User: How does this 89-residue minibinder sit on its target, a rhodanese domain-containing protein from leotiomyceta?

Target: MAQPPAWHEAFPTPRSQSPKTVPRQELLQWLQGGQKPGVDFLLVDLRRTDHEGGTIKGSINLPAQTLYPSLPTLLNLCQSAGVRTVIWYCGSSKGRGTRACGWFQDLLEDRQISGITSAILVGGITGWARAGEEYTRLMEGYDAERWVDTK

Starting design: NEEEIEKEEEKELEELKEEAIEIMERYGGEAPELDKRDVMSAENLDELVDLLKEALSDPKKPTGAYARHLRRLARRARRKARRFERRRQ

Modelled complex:
């Protein structure tokens, strides 16, 4: 049987393949320090399927599979709002997160924009959800049972 | 040695992706919560683990044998990913 094509084959491979990173400790400090998602930075959850295990408070859910065509509009919104950092994440941020981060970085470079950072959340939502109560209390819809099977 | 590790890791990834597709075809029904195109898109073991765990968390999550096979596959993929990480250190 022929295998179906990868969903990302419909879109360009990012030129930018070494993403900037934000450790979970840094994002925690931003949230505790009063920086607001959607105002000071944008936090993007790239998962397509249900988030019953939870998402970080203030995230916008933009599934990676349909993200690419929306990136120019997202950039326009970020510029208008004064957002200085867009943080991408998925489960571990190693696949979809890296791809989205690279796509956005390419767009920033193509438009010669230097005031916005594109970065991945290191360790993704899995790293966040397993890092302790100070992280999980900043999640919407957190369900501890969903994270017990992970290591 | 690094090149050999990458080739072995790619082989393991492709085998696990094939296994995931077989589980989905056998147990997933006509409207599976896990999309075959998503599985084929996995570029590394960590991403495959992410995808499998996301499917298991869906409100219309797999149950019974489907869930058991996907959960076993996710655990196997994670163990292999960690083994390759250790070999690179």
């Amino acid at each position: 049987m022929a295998q179906p094509p990868a969903w990302h084959e419909a879109f360009p491979t990012p030129r930018s393949q070494s993403p900037k990173t934000v450790p979970r400790q840094e994002l925690l400090q931003w949230l505790q320090g009063g920086q607001k998602p959607g105002v000071d930075f944008l936090l993007v959850d790239l998962r397509r399927t249900d988030h019953e295990g939870g998402t970080i408070k203030g995230s916008i859910n933009l599934p990676a599979q349909t993200l690419y065509p929306s990136l120019p509009t997202l950039l326009n919104l970020c510029q208008s709002a004064g957002v200085r950092t867009v943080i991408w994440y998925c489960g571990s941020s190693k696949g979809r997160g890296t791809r989205a981060c690279g796509w956005f970085q390419d767009l920033l470079e193509d438009r010669q924009i230097s005031g916005i950072t594109s970065a991945i959340l290191v360790g993704g939502i899995t790293g966040w959800a397993r890092a302790g109560e100070e992280y999980t209390r900043l999640m919407e819809g957190y369900d501890a049972e969903r994270w017990v099977d992970t290591k | 040695n690094e090149e050999e590790i990458e080739k072995e890791e790619e082989k393991e990834l492709e085998e696990l992706k094939e296994e995931a597709i077989e589980i989905m075809e056998r147990y997933g029904g006509e409207a599976p919560e896990l999309d075959k195109r998503d599985v084929m898109s996995a570029e590394n073991l960590d991403e495959l683990v992410d995808l499998l765990k996301e499917a298991l968390s869906d409100p219309k999550k797999p149950t019974g044998a489907y869930a058991r096979h996907l959960r076993r596959l996710a655990r196997r993929a994670r163990r292999k990913a960690r083994r390759f990480e250790r070999r690179r250190q």

Model: It cannot be placed on the target with any confidence. All structures here are predicted, and every verdict on binding is computed from their interfaces, not measured.

User: What happens on mutating the binder's methionine 40 to valine and asparagine 44 to tyrosine?

Model: Predicted binding is reduced, so the starting design stays. Met40 lies in helix 2 and Asn44 in the following loop. Neither design docks reliably, so contacts cannot explain the difference.

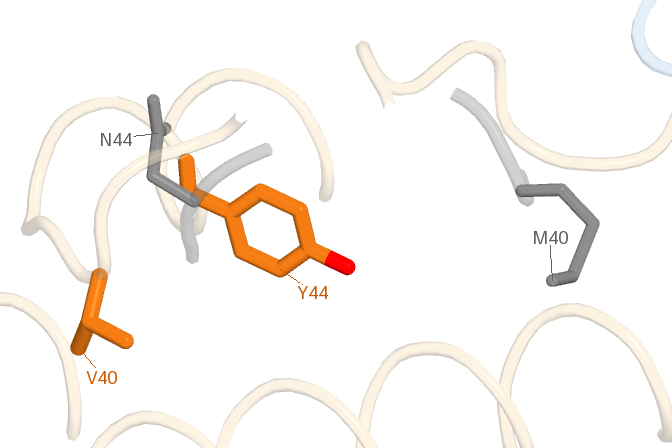
Methionine 40 to valine and asparagine 44 to tyrosine, with the old binder overlaid on the new pose: old side chains are gray, new ones orange, and target residues, too distant to appear here, blue. Only one of the repeated predictions is pictured each time, with dashes for its possible hydrogen bonds; only those that persist from model to model count as bonds in the text.

User: And lysine 36 to tyrosine with lysine 53 to phenylalanine?

Model: This pair is predicted to improve binding, giving the best design so far. A defined pose emerges, with Tyr36 in helix 2 against target Pro4 and Phe53 in helix 3 against target Asp149. Aromatic rings plausibly offer firmer packing surfaces than flexible lysines, though neither mutation can be credited alone.

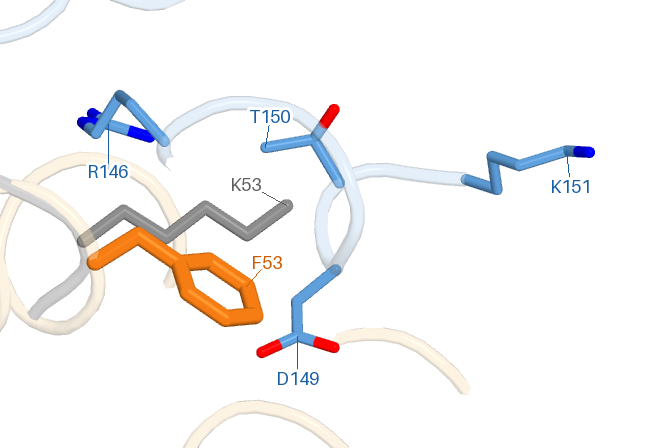
Lysine 53 to phenylalanine, with target Arg146, Asp149, Thr150 and Lys151.

User: What about aspartate 38 to lysine with arginine 75 to alanine?

Model: Predicted binding is greatly reduced, and both are dropped. Asp38 in helix 2 forms a salt bridge with target Arg48 and a hydrogen bond with target Gln65, while Arg75 in helix 4 pairs with target Asp149. Reversing one charge and deleting the other probably explains why the mutant has no dependable placement.

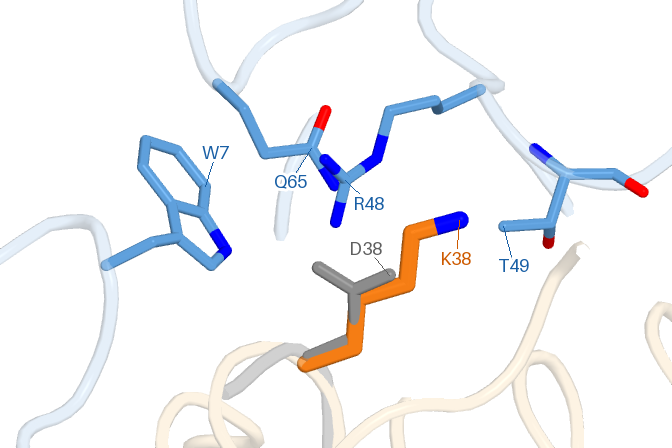
Aspartate 38 to lysine, laid onto the earlier pose, with target Arg48 and Gln65.

User: Methionine 40 to tyrosine and glutamate 54 to lysine?

Model: They are predicted to impair binding severely and are not kept. Met40 rests against target Gln3, Pro4 and Ala6. Glu54 in helix 3 touches target Arg47 and forms a salt bridge with target Arg96. The mutant's pose is uncertain, perhaps because lysine repels those arginines or tyrosine fits poorly.

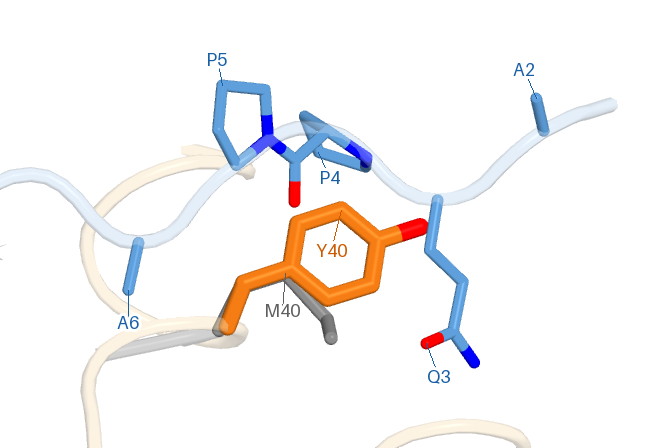
Methionine 40 to tyrosine, laid onto the earlier pose, with target Gln3, Pro4 and Ala6.

User: How do arginine 37 to valine and serine 41 to leucine fare?

Model: Predicted binding is sharply reduced, so both helix 2 residues stay. Arg37 lies against target Pro4, and Ser41 hydrogen-bonds to target Trp7 and, through its backbone, target His8. The mutant no longer docks convincingly. Valine may lack the reach, and leucine may crowd a site suited to a small polar group.

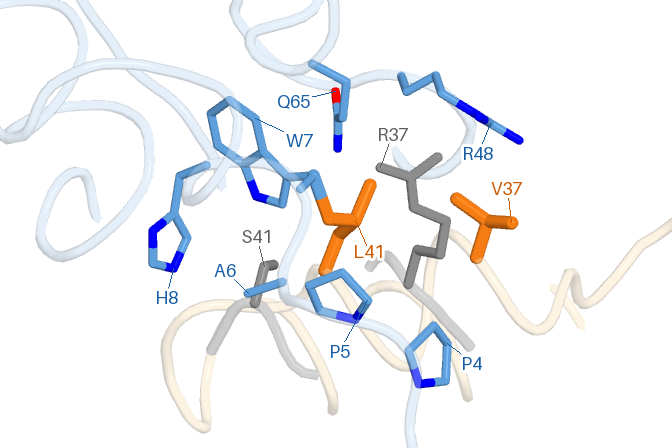
Serine 41 to leucine and arginine 37 to valine, with target Pro4, Trp7 and His8.

User: What does leucine 34 to arginine do?

Model: Predicted binding is improved, and the mutation is carried forward. Leu34 in helix 2 has no lasting target contact, whereas Arg34 lies against target Arg48. Arginines can stack their flat ends despite sharing a charge, so the added packing may outweigh the repulsion.

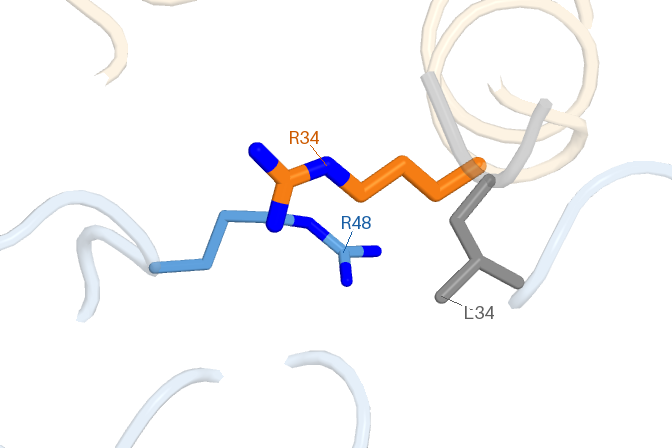
Leucine 34 to arginine, with target Arg48.

User: And the binder's aspartate 50 to asparagine?

Model: This is predicted to impair binding heavily and is discarded. From helix 3, the aspartate nestles against target Gly91 and Ser92, hydrogen-bonding to that serine's side chain and backbone. With asparagine, the pose becomes unreliable. The two are similar in size, which suggests this target loop needs the charge or both acceptor oxygens of a carboxylate.

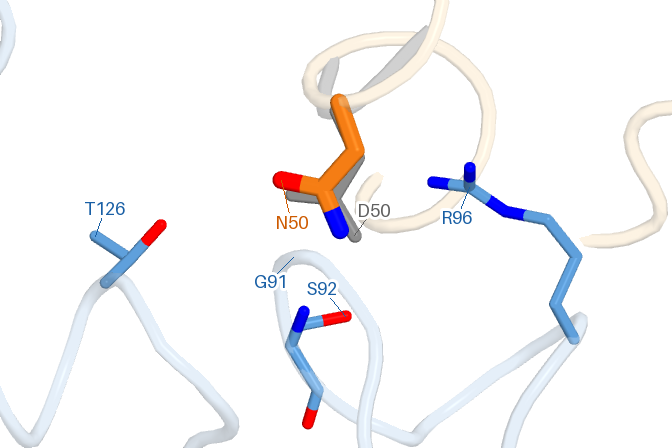
Aspartate 50 to asparagine, laid onto the earlier pose, with target Gly91, Ser92 and Arg96.

User: Alanine 65 to proline?

Model: Predicted binding is essentially unchanged, and alanine stays. Neither residue at this helix 4 position keeps contact with the target, which may be why even proline is tolerated.

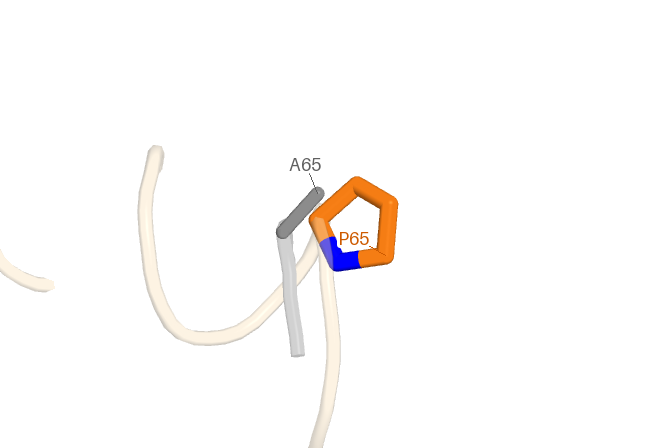
Alanine 65 to proline, with no target residue near enough to draw.

User: What about glutamate 47 to tyrosine?

Model: Predicted binding is much reduced, so glutamate stays. Glu47 in helix 3 sits against target Gly95 and Arg96, making both a salt bridge to that arginine and a hydrogen bond to its backbone. A bulky, neutral ring probably cannot reproduce this, and the mutant finds no clear pose.

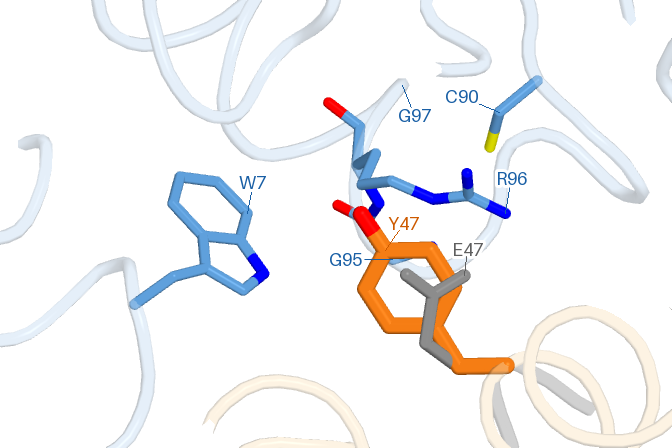
Glutamate 47 to tyrosine, laid onto the earlier pose, with target Gly95 and Arg96.

User: Isoleucine 21 to lysine with glutamate 25 to aspartate?

Model: Together they are predicted to improve binding, and both join the best design so far. In helix 1, a faint touch on target Met1 passes from position 25 to Lys21. Elsewhere, binder Arg37 gains a hydrogen bond to the backbone of target Pro5, and binder Glu43 meets target His8. Binder Ser41 shifts its hydrogen bond to the backbone of target Trp7, while binder Met40 leaves target Ala6. The benefit may therefore be indirect.

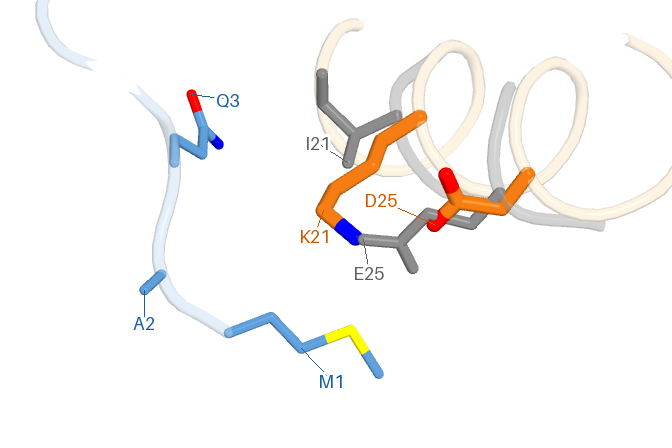
Glutamate 25 to aspartate and isoleucine 21 to lysine, with target Met1, Ala2 and Gln3.

User: And glutamate 15 to lysine with glycine 28 to alanine?

Model: Predicted binding is improved, and both are kept. Position 15 in helix 1 has no persistent target contact either way, and Ala28, in a loop, adds only a graze of target Met1. These contacts do little to explain the gain.

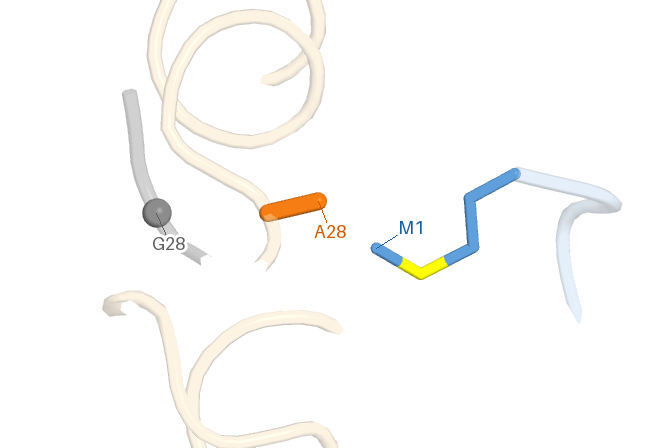
Glycine 28 to alanine, with target Met1.

User: How about glutamate 47 to glutamine with arginine 82 to histidine?

Model: The pair is predicted to impair binding greatly and is set aside. Glu47 hydrogen-bonds to the backbone of target Arg96, and Arg82 in helix 4 to that of target Thr150, despite the like charge of target Arg130 nearby. The mutant cannot be placed reliably. Together with the tyrosine result, this suggests position 47 needs its charge, although histidine's shorter reach may contribute.

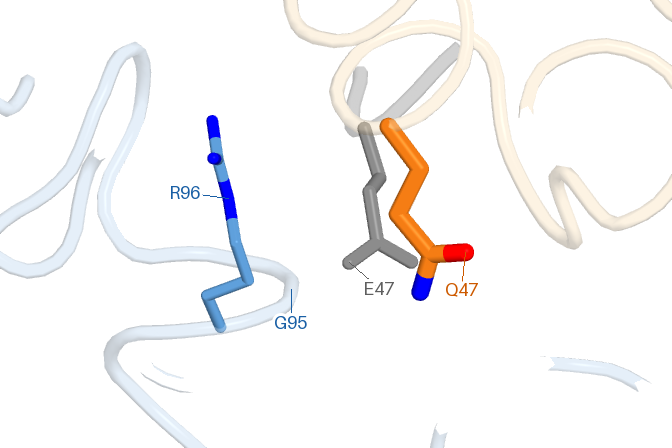
Glutamate 47 to glutamine, with target Gly95 and Arg96.

User: Serine 57 to alanine?

Model: This leaves predicted binding about the same, and serine stays. Ser57 in helix 3 touches target Glu52 and hydrogen-bonds to target Arg146. Alanine packs against both, so the hydrogen bond seems dispensable.

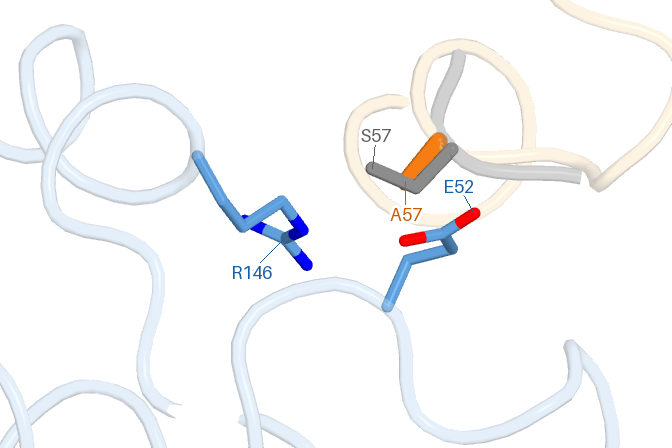
Serine 57 to alanine, with target Glu52 and Arg146.

User: What comes of glutamate 54 to glutamine with serine 57 to glutamate?

Model: Predicted binding is strongly reduced, and neither is kept. Gln54 trades the salt bridge with target Arg96 for hydrogen bonds to target Arg96, Gln65 and Thr49. Glu57 gains a salt bridge with target Arg146 but sits beside the like charge of target Glu52. Helix 2 contacts also shift: binder Asp35 pairs with target Arg48, while binder Arg37 and Ser41 lose their hydrogen bonds to the target backbone. The losses and repulsion plausibly outweigh the new contacts.

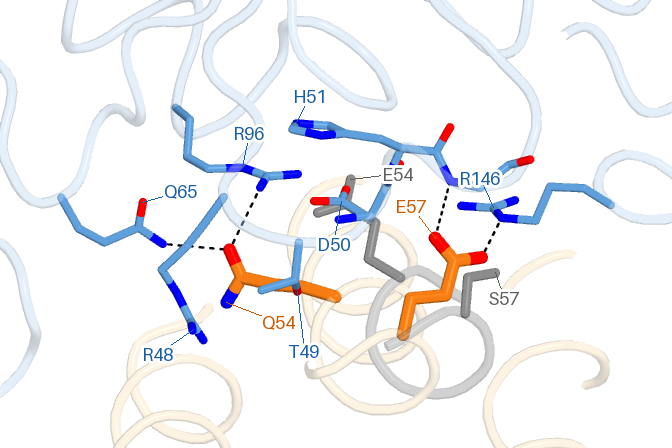
Glutamate 54 to glutamine and serine 57 to glutamate, with target Glu52, Gln65, Arg96 and Arg146.

User: And serine 57 to leucine with arginine 75 to glutamate?

Model: These are predicted to impair binding markedly, so both are dropped. Leu57 touches target Glu52 and Arg146, as the tolerated alanine does, while Glu75 loses the salt bridge to target Asp149. The charge reversal is the likelier cause, though leucine's bulk cannot be excluded.

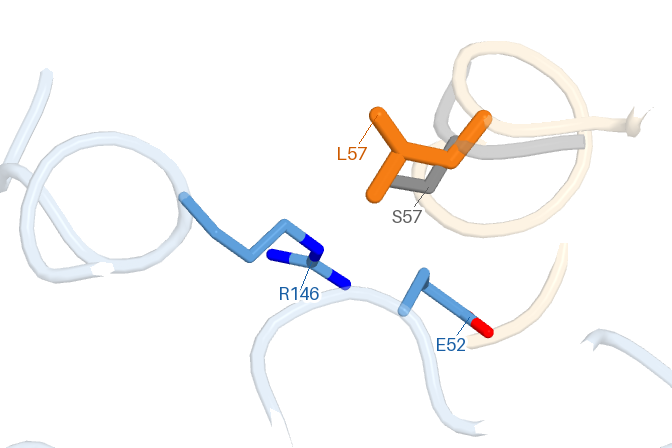
Serine 57 to leucine, with target Glu52 and Arg146.

User: Lysine 21 to arginine with proline 59 to leucine?

Model: Predicted binding is practically unchanged, and neither is adopted. Arg21 meets target Gln3 more fully than lysine does, and binder Asp25 reaches target Met1. Loop position 59 loses its glancing contacts with target Thr49, Asp50 and Glu52. These peripheral changes may be minor or may cancel.

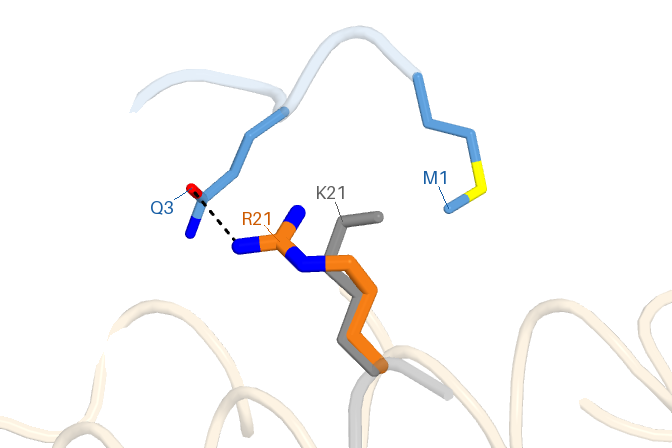
Lysine 21 to arginine, with target Met1 and Gln3.

User: Which design is best overall?

Model: The one that has gained Lys15, Lys21, Asp25, Ala28, Arg34, Tyr36 and Phe53. Its predicted binding is greatly improved over the start, and its interface is modelled with confidence.

Final design: NEEEIEKEEEKELEKLKEEAKEIMDRYAGEAPERDYRDVMSAENLDELVDLLFEALSDPKKPTGAYARHLRRLARRARRKARRFERRRQ

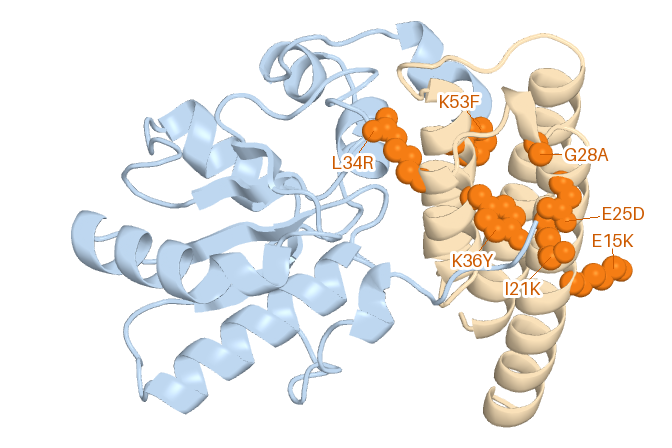
The final complex, with the target pale blue, the binder pale orange and side chains that differ from the start as orange spheres.

User: What does this target want from a binder?

Model: The predictions favor acidic side chains along helix 3: Glu47 at the backbone of target Arg96, Asp50 at target Ser92, and Glu54 paired with target Arg96. Single mutations support the first two most directly. Paired mutations also point to Asp38 facing target Arg48, and a positive Arg75 facing target Asp149.

Around these, the predictions favor packing: aromatic rings at binder positions 36 and 53 against target Pro4 and Asp149, Arg34 against target Arg48, and a long Arg37 and small, polar Ser41 along the target's N-terminal stretch. Binder position 57 accepts serine or alanine.

They disfavor neutralizing or reversing the charged anchors, or replacing them with bulky groups. Even swapping an acid for its amide can cost much of the predicted binding.